A binder for this site had to cover a helical surface of leucines, isoleucines and alanines while accommodating the polar and charged side chains among them. Burying hydrocarbon is generally favorable, but burying a polar group costs it its water unless a partner is supplied. The target was a DUF2732 domain-containing protein from Enterobacteriaceae, possibly a single domain of it. All structures and binding effects were computed rather than measured.

Target sequence: MRKTAIHSPARSGDEVTLLLAEARNNERLRCAGAVSARLDTLASFIASQRLDWSDAAELLRQEATHIDNQALELH

Starting minibinder, 89 residues: MLELLIKFVKAFKKAAKAGQKGDEKKKDRILRRATRNISKEMKELVKKASPKEKDVYEALAKVIVLAWGLVDEDLAKLAEKLLDRAINN

The two are predicted to dock like this:
Amino acid sequence: MRKTAIHSPARSGDEVTLLLAEARNNERLRCAGAVSARLDTLASFIASQRLDWSDAAELLRQEATHIDNQALELH
Amino acid sequence: MLELLIKFVKAFKKAAKAGQKGDEKKKDRILRRATRNISKEMKELVKKASPKEKDVYEALAKVIVLAWGLVDEDLAKLAEKLLDRAINN
Repeated sequence: MRKTAIHSPARSGDEVTLLLAEARNNERLRCAGAVSARLDTLASFIASQRLDWSDAAELLRQEATHIDNQALELH
Repeated sequence: MLELLIKFVKAFKKAAKAGQKGDEKKKDRILRRATRNISKEMKELVKKASPKEKDVYEALAKVIVLAWGLVDEDLAKLAEKLLDRAINN
């Protein structure tokens, strides 16, 4: 039985790895921007609504969950 | 608490921008300085904190560590150690 040679892909394995790394880095930058914007909004909301310690802690924990979920998608 | 969050967001924006430009030395400097300053301030605040106030600082610390992890995982581990020490010393 003879092993069939498969054509070389247009891109090498190293090139594919580089493109994936670039895409993940772009996603990290997008996530950092989104987190920054949400934290600015959260700070303004806490100040404007004069939230007590309990409400502020809950909002901060919700934000931590959002960031954690985003990080999971980035690996 | 609000003052610490604002200080963190300002530093986070600067560190992320430095990382986008590839200026790793500036990113490292911003992260390390901000983390040490915030941890010192948090330690003083926690000493006087009620249980509800301490809970806010714990939640804030978690946000800070996870956000730094998006920018630099190794330095985020440093932040986790310093902030945990500040809260649970």

The binder met the target mainly through its helices 1 and 3. Each mutant was made from the running best, initially the starting design, and compared with it.

A59K with L70F, both in helix 3, seemed to diminish predicted affinity. The ring of binder F70 kept the leucine's contacts with target C31, V35, I67 and A71 and also reached R28, A32, Q70 and L74. Binder K59 lost the alanine's contact with target L60, and the salt bridge from binder D55 to target R61 disappeared. A lysine beside that arginine may have repelled it, though neither substitution was tested alone.

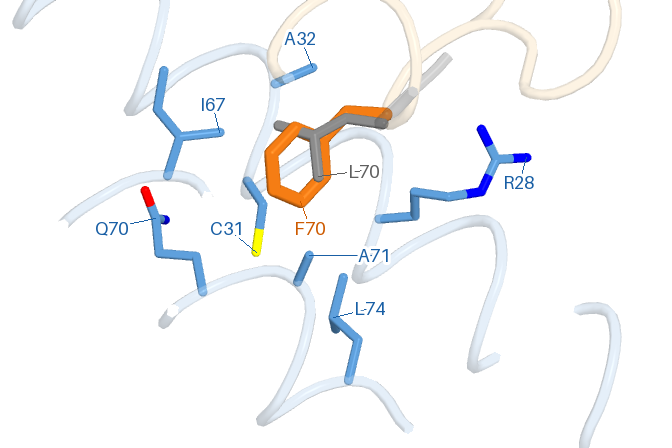
L70F among target R28, C31, A32, I67 and L74, with the old side chain gray, the new one orange and target residues blue. In every panel, a dashed line is a polar contact in that particular model; the text goes by what most predictions agree on, which may be fewer bonds.

The A59Y, L66K mutant probably bound far less strongly, according to the prediction. Binder K66 still lay against target A64 and I67 and added a salt bridge to D68. Binder Y59 kept the alanine's neighbors, target A57, L60 and R61, but binder D55 again lost its bridge and binder K62 left target A64. The bridge thus vanished with both large replacements for A59, suggesting little spare room there.

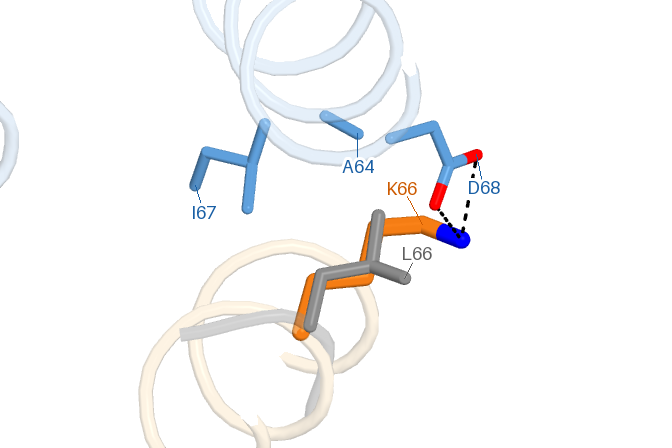
L66K beside target A64, I67 and D68.

Next came D55L with L70Y, whose modelled binding was far weaker than that of the running best. The binder could not be placed reliably, so its new contacts were unknown. Leucine could not have kept the aspartate's salt bridge to target R61, and tyrosine may have brought an unpartnered hydroxyl into the nonpolar patch around target V35 and I67.

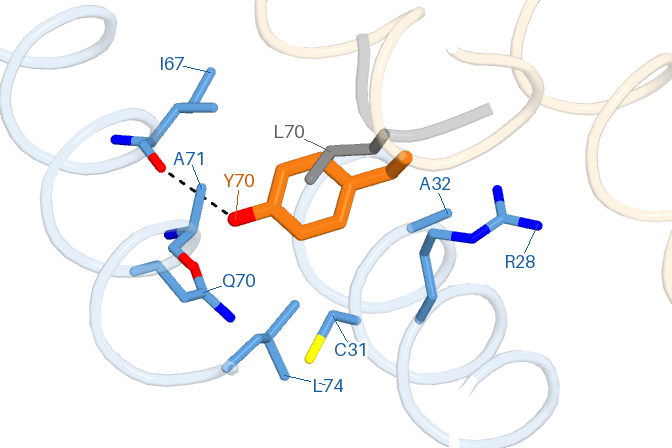
L70Y with target R28, C31, A32, I67 and Q70.

In this model, F8W, K13N, V56M and Y57E appeared to leave the binder much worse at binding the target. Previously, F8 and K13 in binder helix 1 had touched target L39 and paired with target D40, respectively. In helix 3, V56 had rested on target W53 and A57, while binder Y57 grazed that tryptophan. No dependable complex emerged, leaving added bulk, a lost ion pair and charge near nonpolar surface as possible causes.

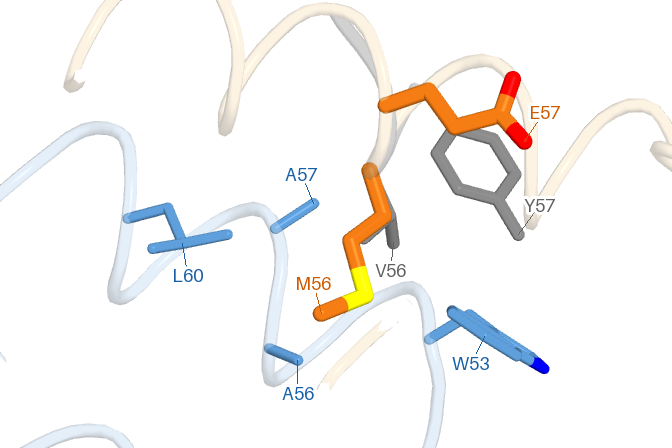
V56M and Y57E with target W53, A56, A57 and L60.

With L5F and D55N in place, the binder appeared to match the running best in predicted binding. In helix 1, F5 spread beyond target A43 to L39, L42, I46 and L60, but binder M1 and L2 lost target I46, so packing may merely have been redistributed. Binder N55 traded the salt bridge to target R61 for hydrogen bonds, while binder E58 took over the ion pair. The starting design remained the running best.

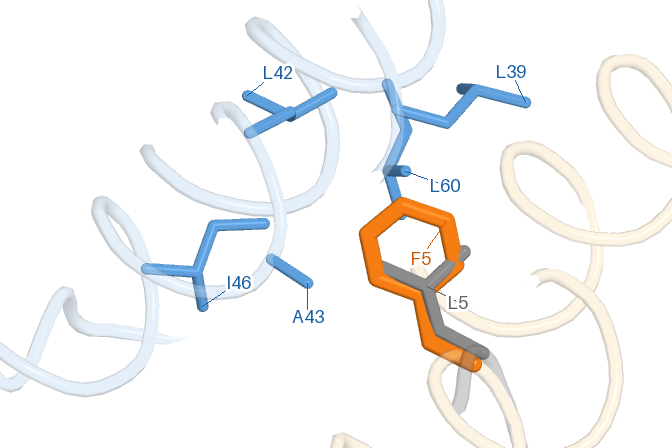
L5F among target L39, L42, A43, I46 and L60.

V9N with Q20L, both in helix 1, seemed to enhance predicted affinity. Valine had only touched target L39; asparagine kept that contact and hydrogen-bonded to target S36, including its backbone, and to D40. Binder position 20 touched target L29 either way. An amide can both donate and accept hydrogen bonds, so satisfying this polar spot was the likelier explanation. Both substitutions were carried forward.

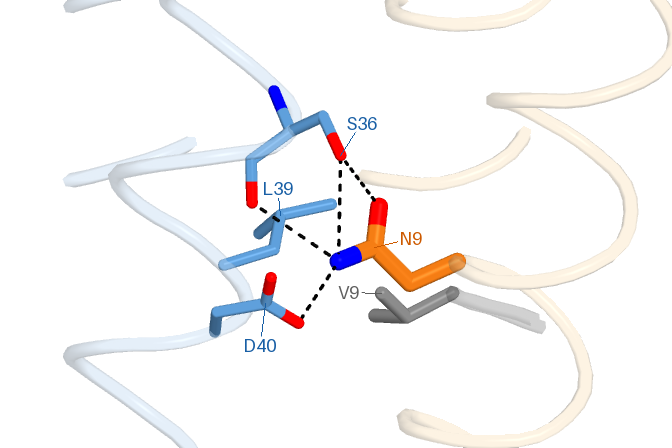
V9N beside target S36, L39 and D40.

The F12I, E53D mutant was predicted to bind far less strongly. In helix 1, F12 had spanned target A32, V35 and S36, and the shorter, branched isoleucine no longer reached V35. Binder D53 stayed against target W53, as the glutamate had, while binder A59 lost target R61. Removing the ring plausibly loosened the packing, although the shortened acid could have contributed.

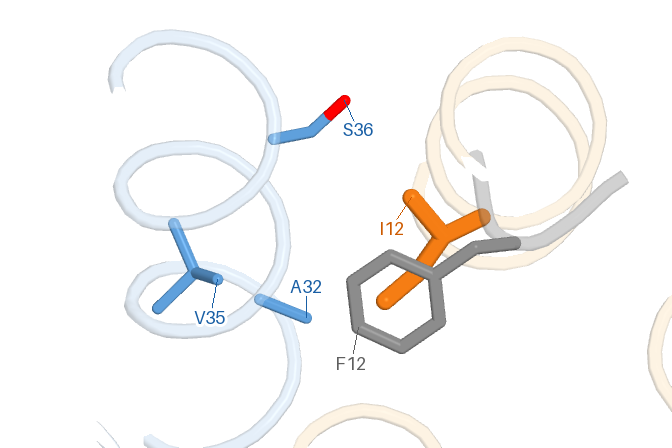
F12I facing target A32, V35 and S36.

For L20Q with E58K, computed binding was on par with that of the running best, and neither was kept. The restored glutamine touched target L29 just as leucine had, which supported N9 as the source of the earlier gain. Binder E58 had only brushed target R61, and lysine found no lasting partner. Binder A59 also lost target R61, apparently at little cost.

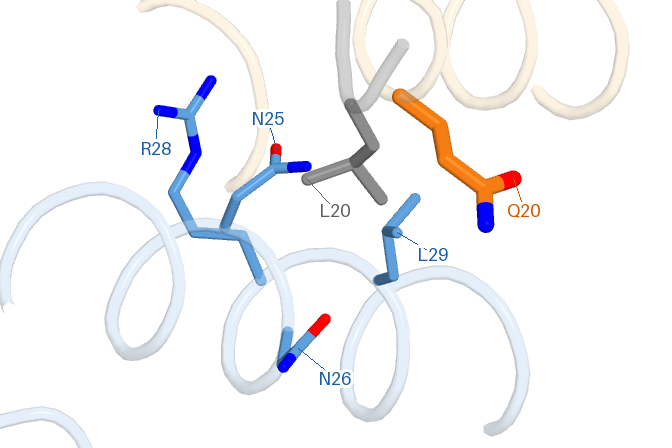
L20Q near target N25, N26, R28 and L29.

In this model, G19A and V56A appeared to leave the binder better at binding the target, and both were carried forward. In helix 1, glycine had hardly reached target N25, whereas alanine met target L29; alanine also generally favors a helix. Binder A56 gave up target A57 but kept W53, against which binder Y57 now settled, and binder D55 gained a backbone hydrogen bond to target R61. Trimming the valine may have let helix 3 sit closer, but the two effects were not separated.

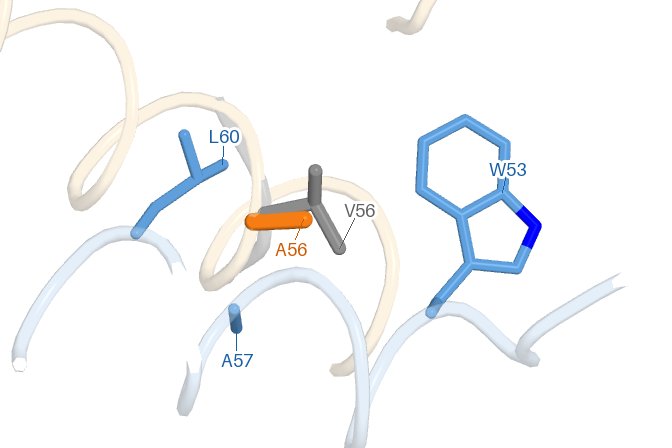
V56A beside target W53, A57 and L60.

With L2Y, L5P, K52Q and E53D in place, the binder was predicted to underperform the running best by a wide margin. Binder L5 had covered target L39 and A43, whereas proline scarcely reached A43 and, lacking a backbone NH, may have disturbed helix 1. Binder Y2 lost target A43 and A47 but hydrogen-bonded to the backbone of target L51. Binder Q52 remained peripheral, and D53 gained a hydrogen bond to target W53 while binder Y57 lost its packing there. E53D had now appeared in two large losses and could not be cleared.

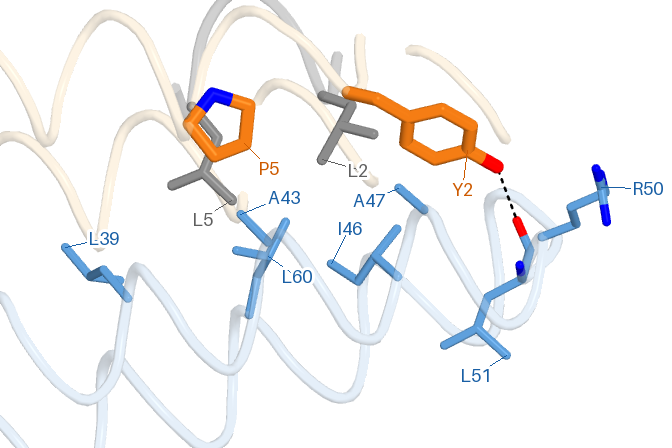
L2Y and L5P with target L39, A43, I46, A47 and L51.

Together, A16I, L20Q, L31I and L45D seemed to enhance modelled affinity, and all four entered the running best. In helix 1, I16 rested against target A32, which alanine had only skimmed, plausibly filling a gap above that small side chain. Binder Q20 kept target L29, while binder L70 lost target V35. Positions 31 and 45 in binder helix 2 had no persistent target contact before or after, so the contacts did not explain any part they played.

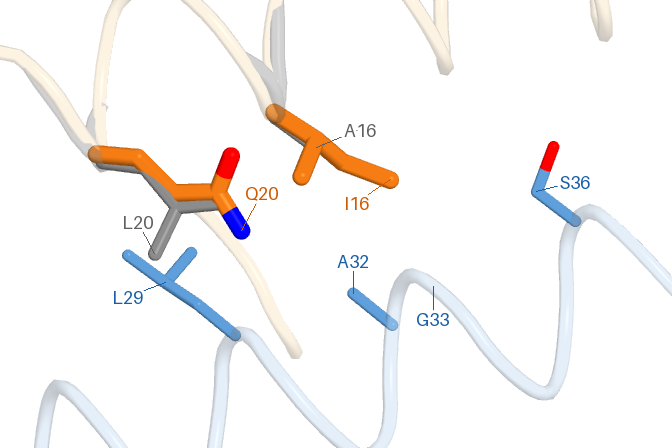
A16I and L20Q along target L29, A32, G33 and S36.

The E53Q, E73R mutant probably bound as strongly as the running best, by prediction, and was not retained. Glutamine lay on target W53 as glutamate had, suggesting that this contact did not need a charge. In binder helix 4, E73 had lacked a partner, and arginine only grazed target H75.

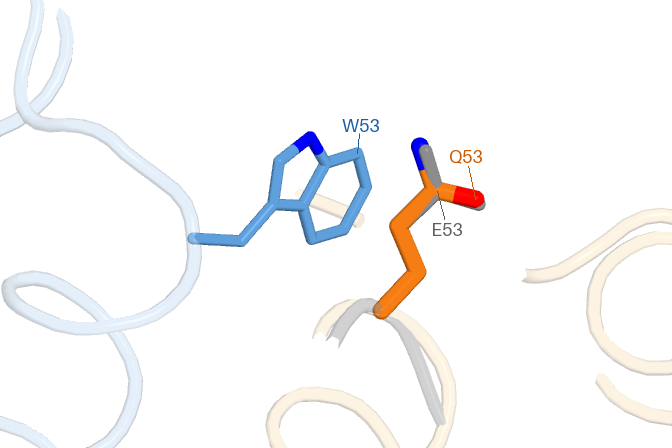
E53Q next to target W53.

The next mutant combined F12W, K13E, Q20I and E58V, and its predicted binding was far weaker than that of the running best. Binder K13 had paired with target D40; glutamate removed that bridge, and the hydrogen bonds from binder N9 to the side chains of target S36 and D40 also vanished. Repulsion between the acids may have upset this polar cluster. Binder W12 and I20 kept their predecessors' contacts, although the larger ring might have crowded its site. Binder V58 lost a faint contact with target R61, and binder D55 lost its bridge to it.

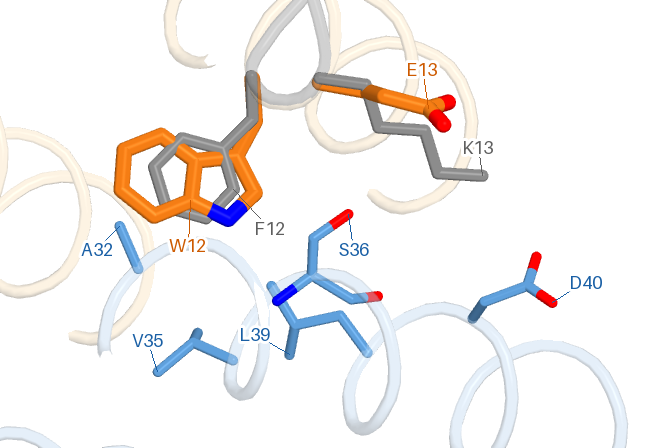
F12W and K13E with target A32, V35, S36, L39 and D40.

In this model, K52E and E73P appeared to leave the binder no better or worse at binding the target, so neither was adopted. Binder K52 had just brushed target W53. Glutamate lay against target W53 and S54 and hydrogen-bonded to the S54 backbone, but it also approached target D52, whose like charge may have cancelled the benefit. Binder position 73 stayed out of the interface.

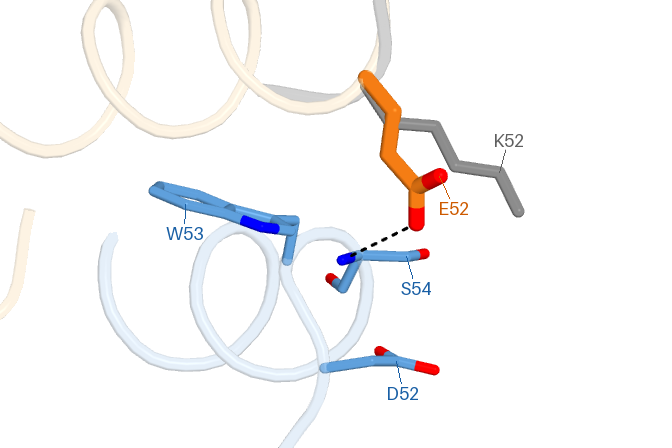
K52E beside target D52, W53 and S54.

With L2Y, A19E, K62R and L66H in place, the binder appeared to match the running best in computed binding, and the set was not kept. Binder E19 retained target L29 and added a salt bridge to R28, while binder H66 added target D68 to the leucine's A64 and I67. Conversely, binder R62 loosened its contact with target A64, and binder Y2 lost target A43. Gains and losses may have balanced, and L2Y looked a less likely cause of the earlier large loss.

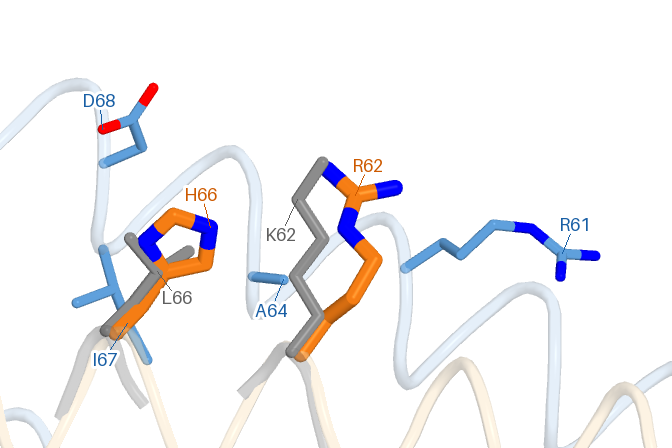
L66H and K62R near target R61, A64, I67 and D68.

F8I with L70E seemed to diminish predicted affinity. Isoleucine fell short of target L39, which the phenylalanine ring had reached. Binder E70 kept target A32 and I67 and hydrogen-bonded to Q70, but lost the leucine's contact with R28. Lost packing, a carboxylate against nonpolar surface, or both could have accounted for the decline.

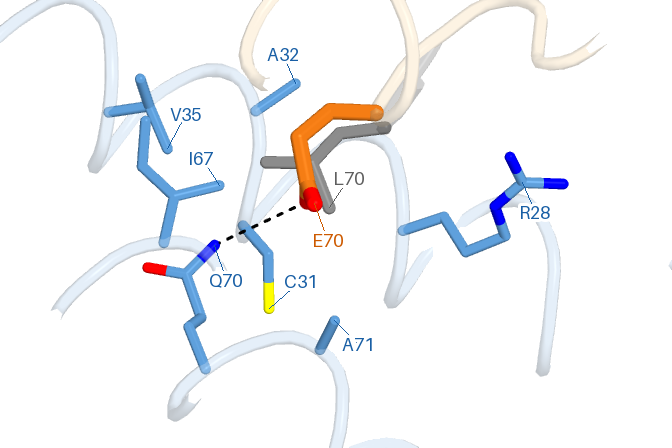
L70E among target R28, C31, A32, V35, I67 and Q70.

The best design overall carried V9N, A16I, G19A, L31I, L45D and V56A, with position 20 back at glutamine. It was predicted to bind far better than the start, and its interface was modelled with confidence.

Final sequence: MLELLIKFNKAFKKAIKAAQKGDEKKKDRIIRRATRNISKEMKEDVKKASPKEKDAYEALAKVIVLAWGLVDEDLAKLAEKLLDRAINN

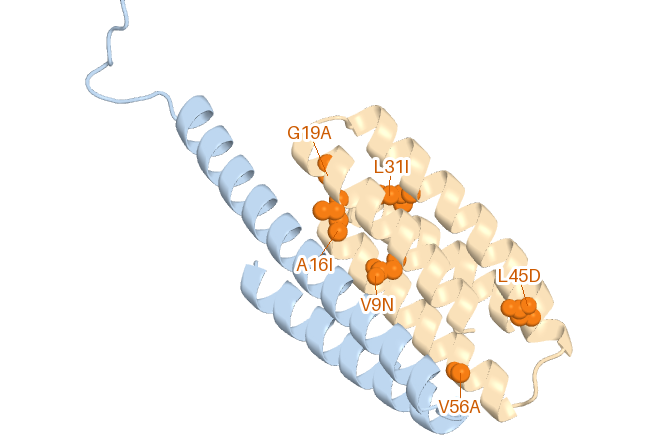
The whole final complex, with the target pale blue, the binder pale orange and side chains that differ from the start as orange spheres.

The predictions favored close nonpolar packing around a few matched polar groups. Along binder helix 1, that meant leucines at 2 and 5 over target A43, phenylalanines at 8 and 12 reaching target L39 and V35, isoleucine at 16 on target A32, and alanine at 19 on target L29. Among these, an amide at binder 9 and a positive charge at 13 served target S36 and D40. Along binder helix 3, they favored small residues at 56 and 59 facing target W53 and L60, an acid or hydrogen-bonding partner for target R61 at 55, and aliphatic side chains at 63, 66 and 70 over the region around target A64 and I67.

They disfavored mutants with proline at binder 5, isoleucine or tryptophan at 8 or 12, an acid at 13, aspartate at 53, bulk at 59, or an aromatic or acidic residue at 70, although each of these came with other substitutions. Extra contacts or a new salt bridge often brought no predicted gain when existing interactions were given up along the way.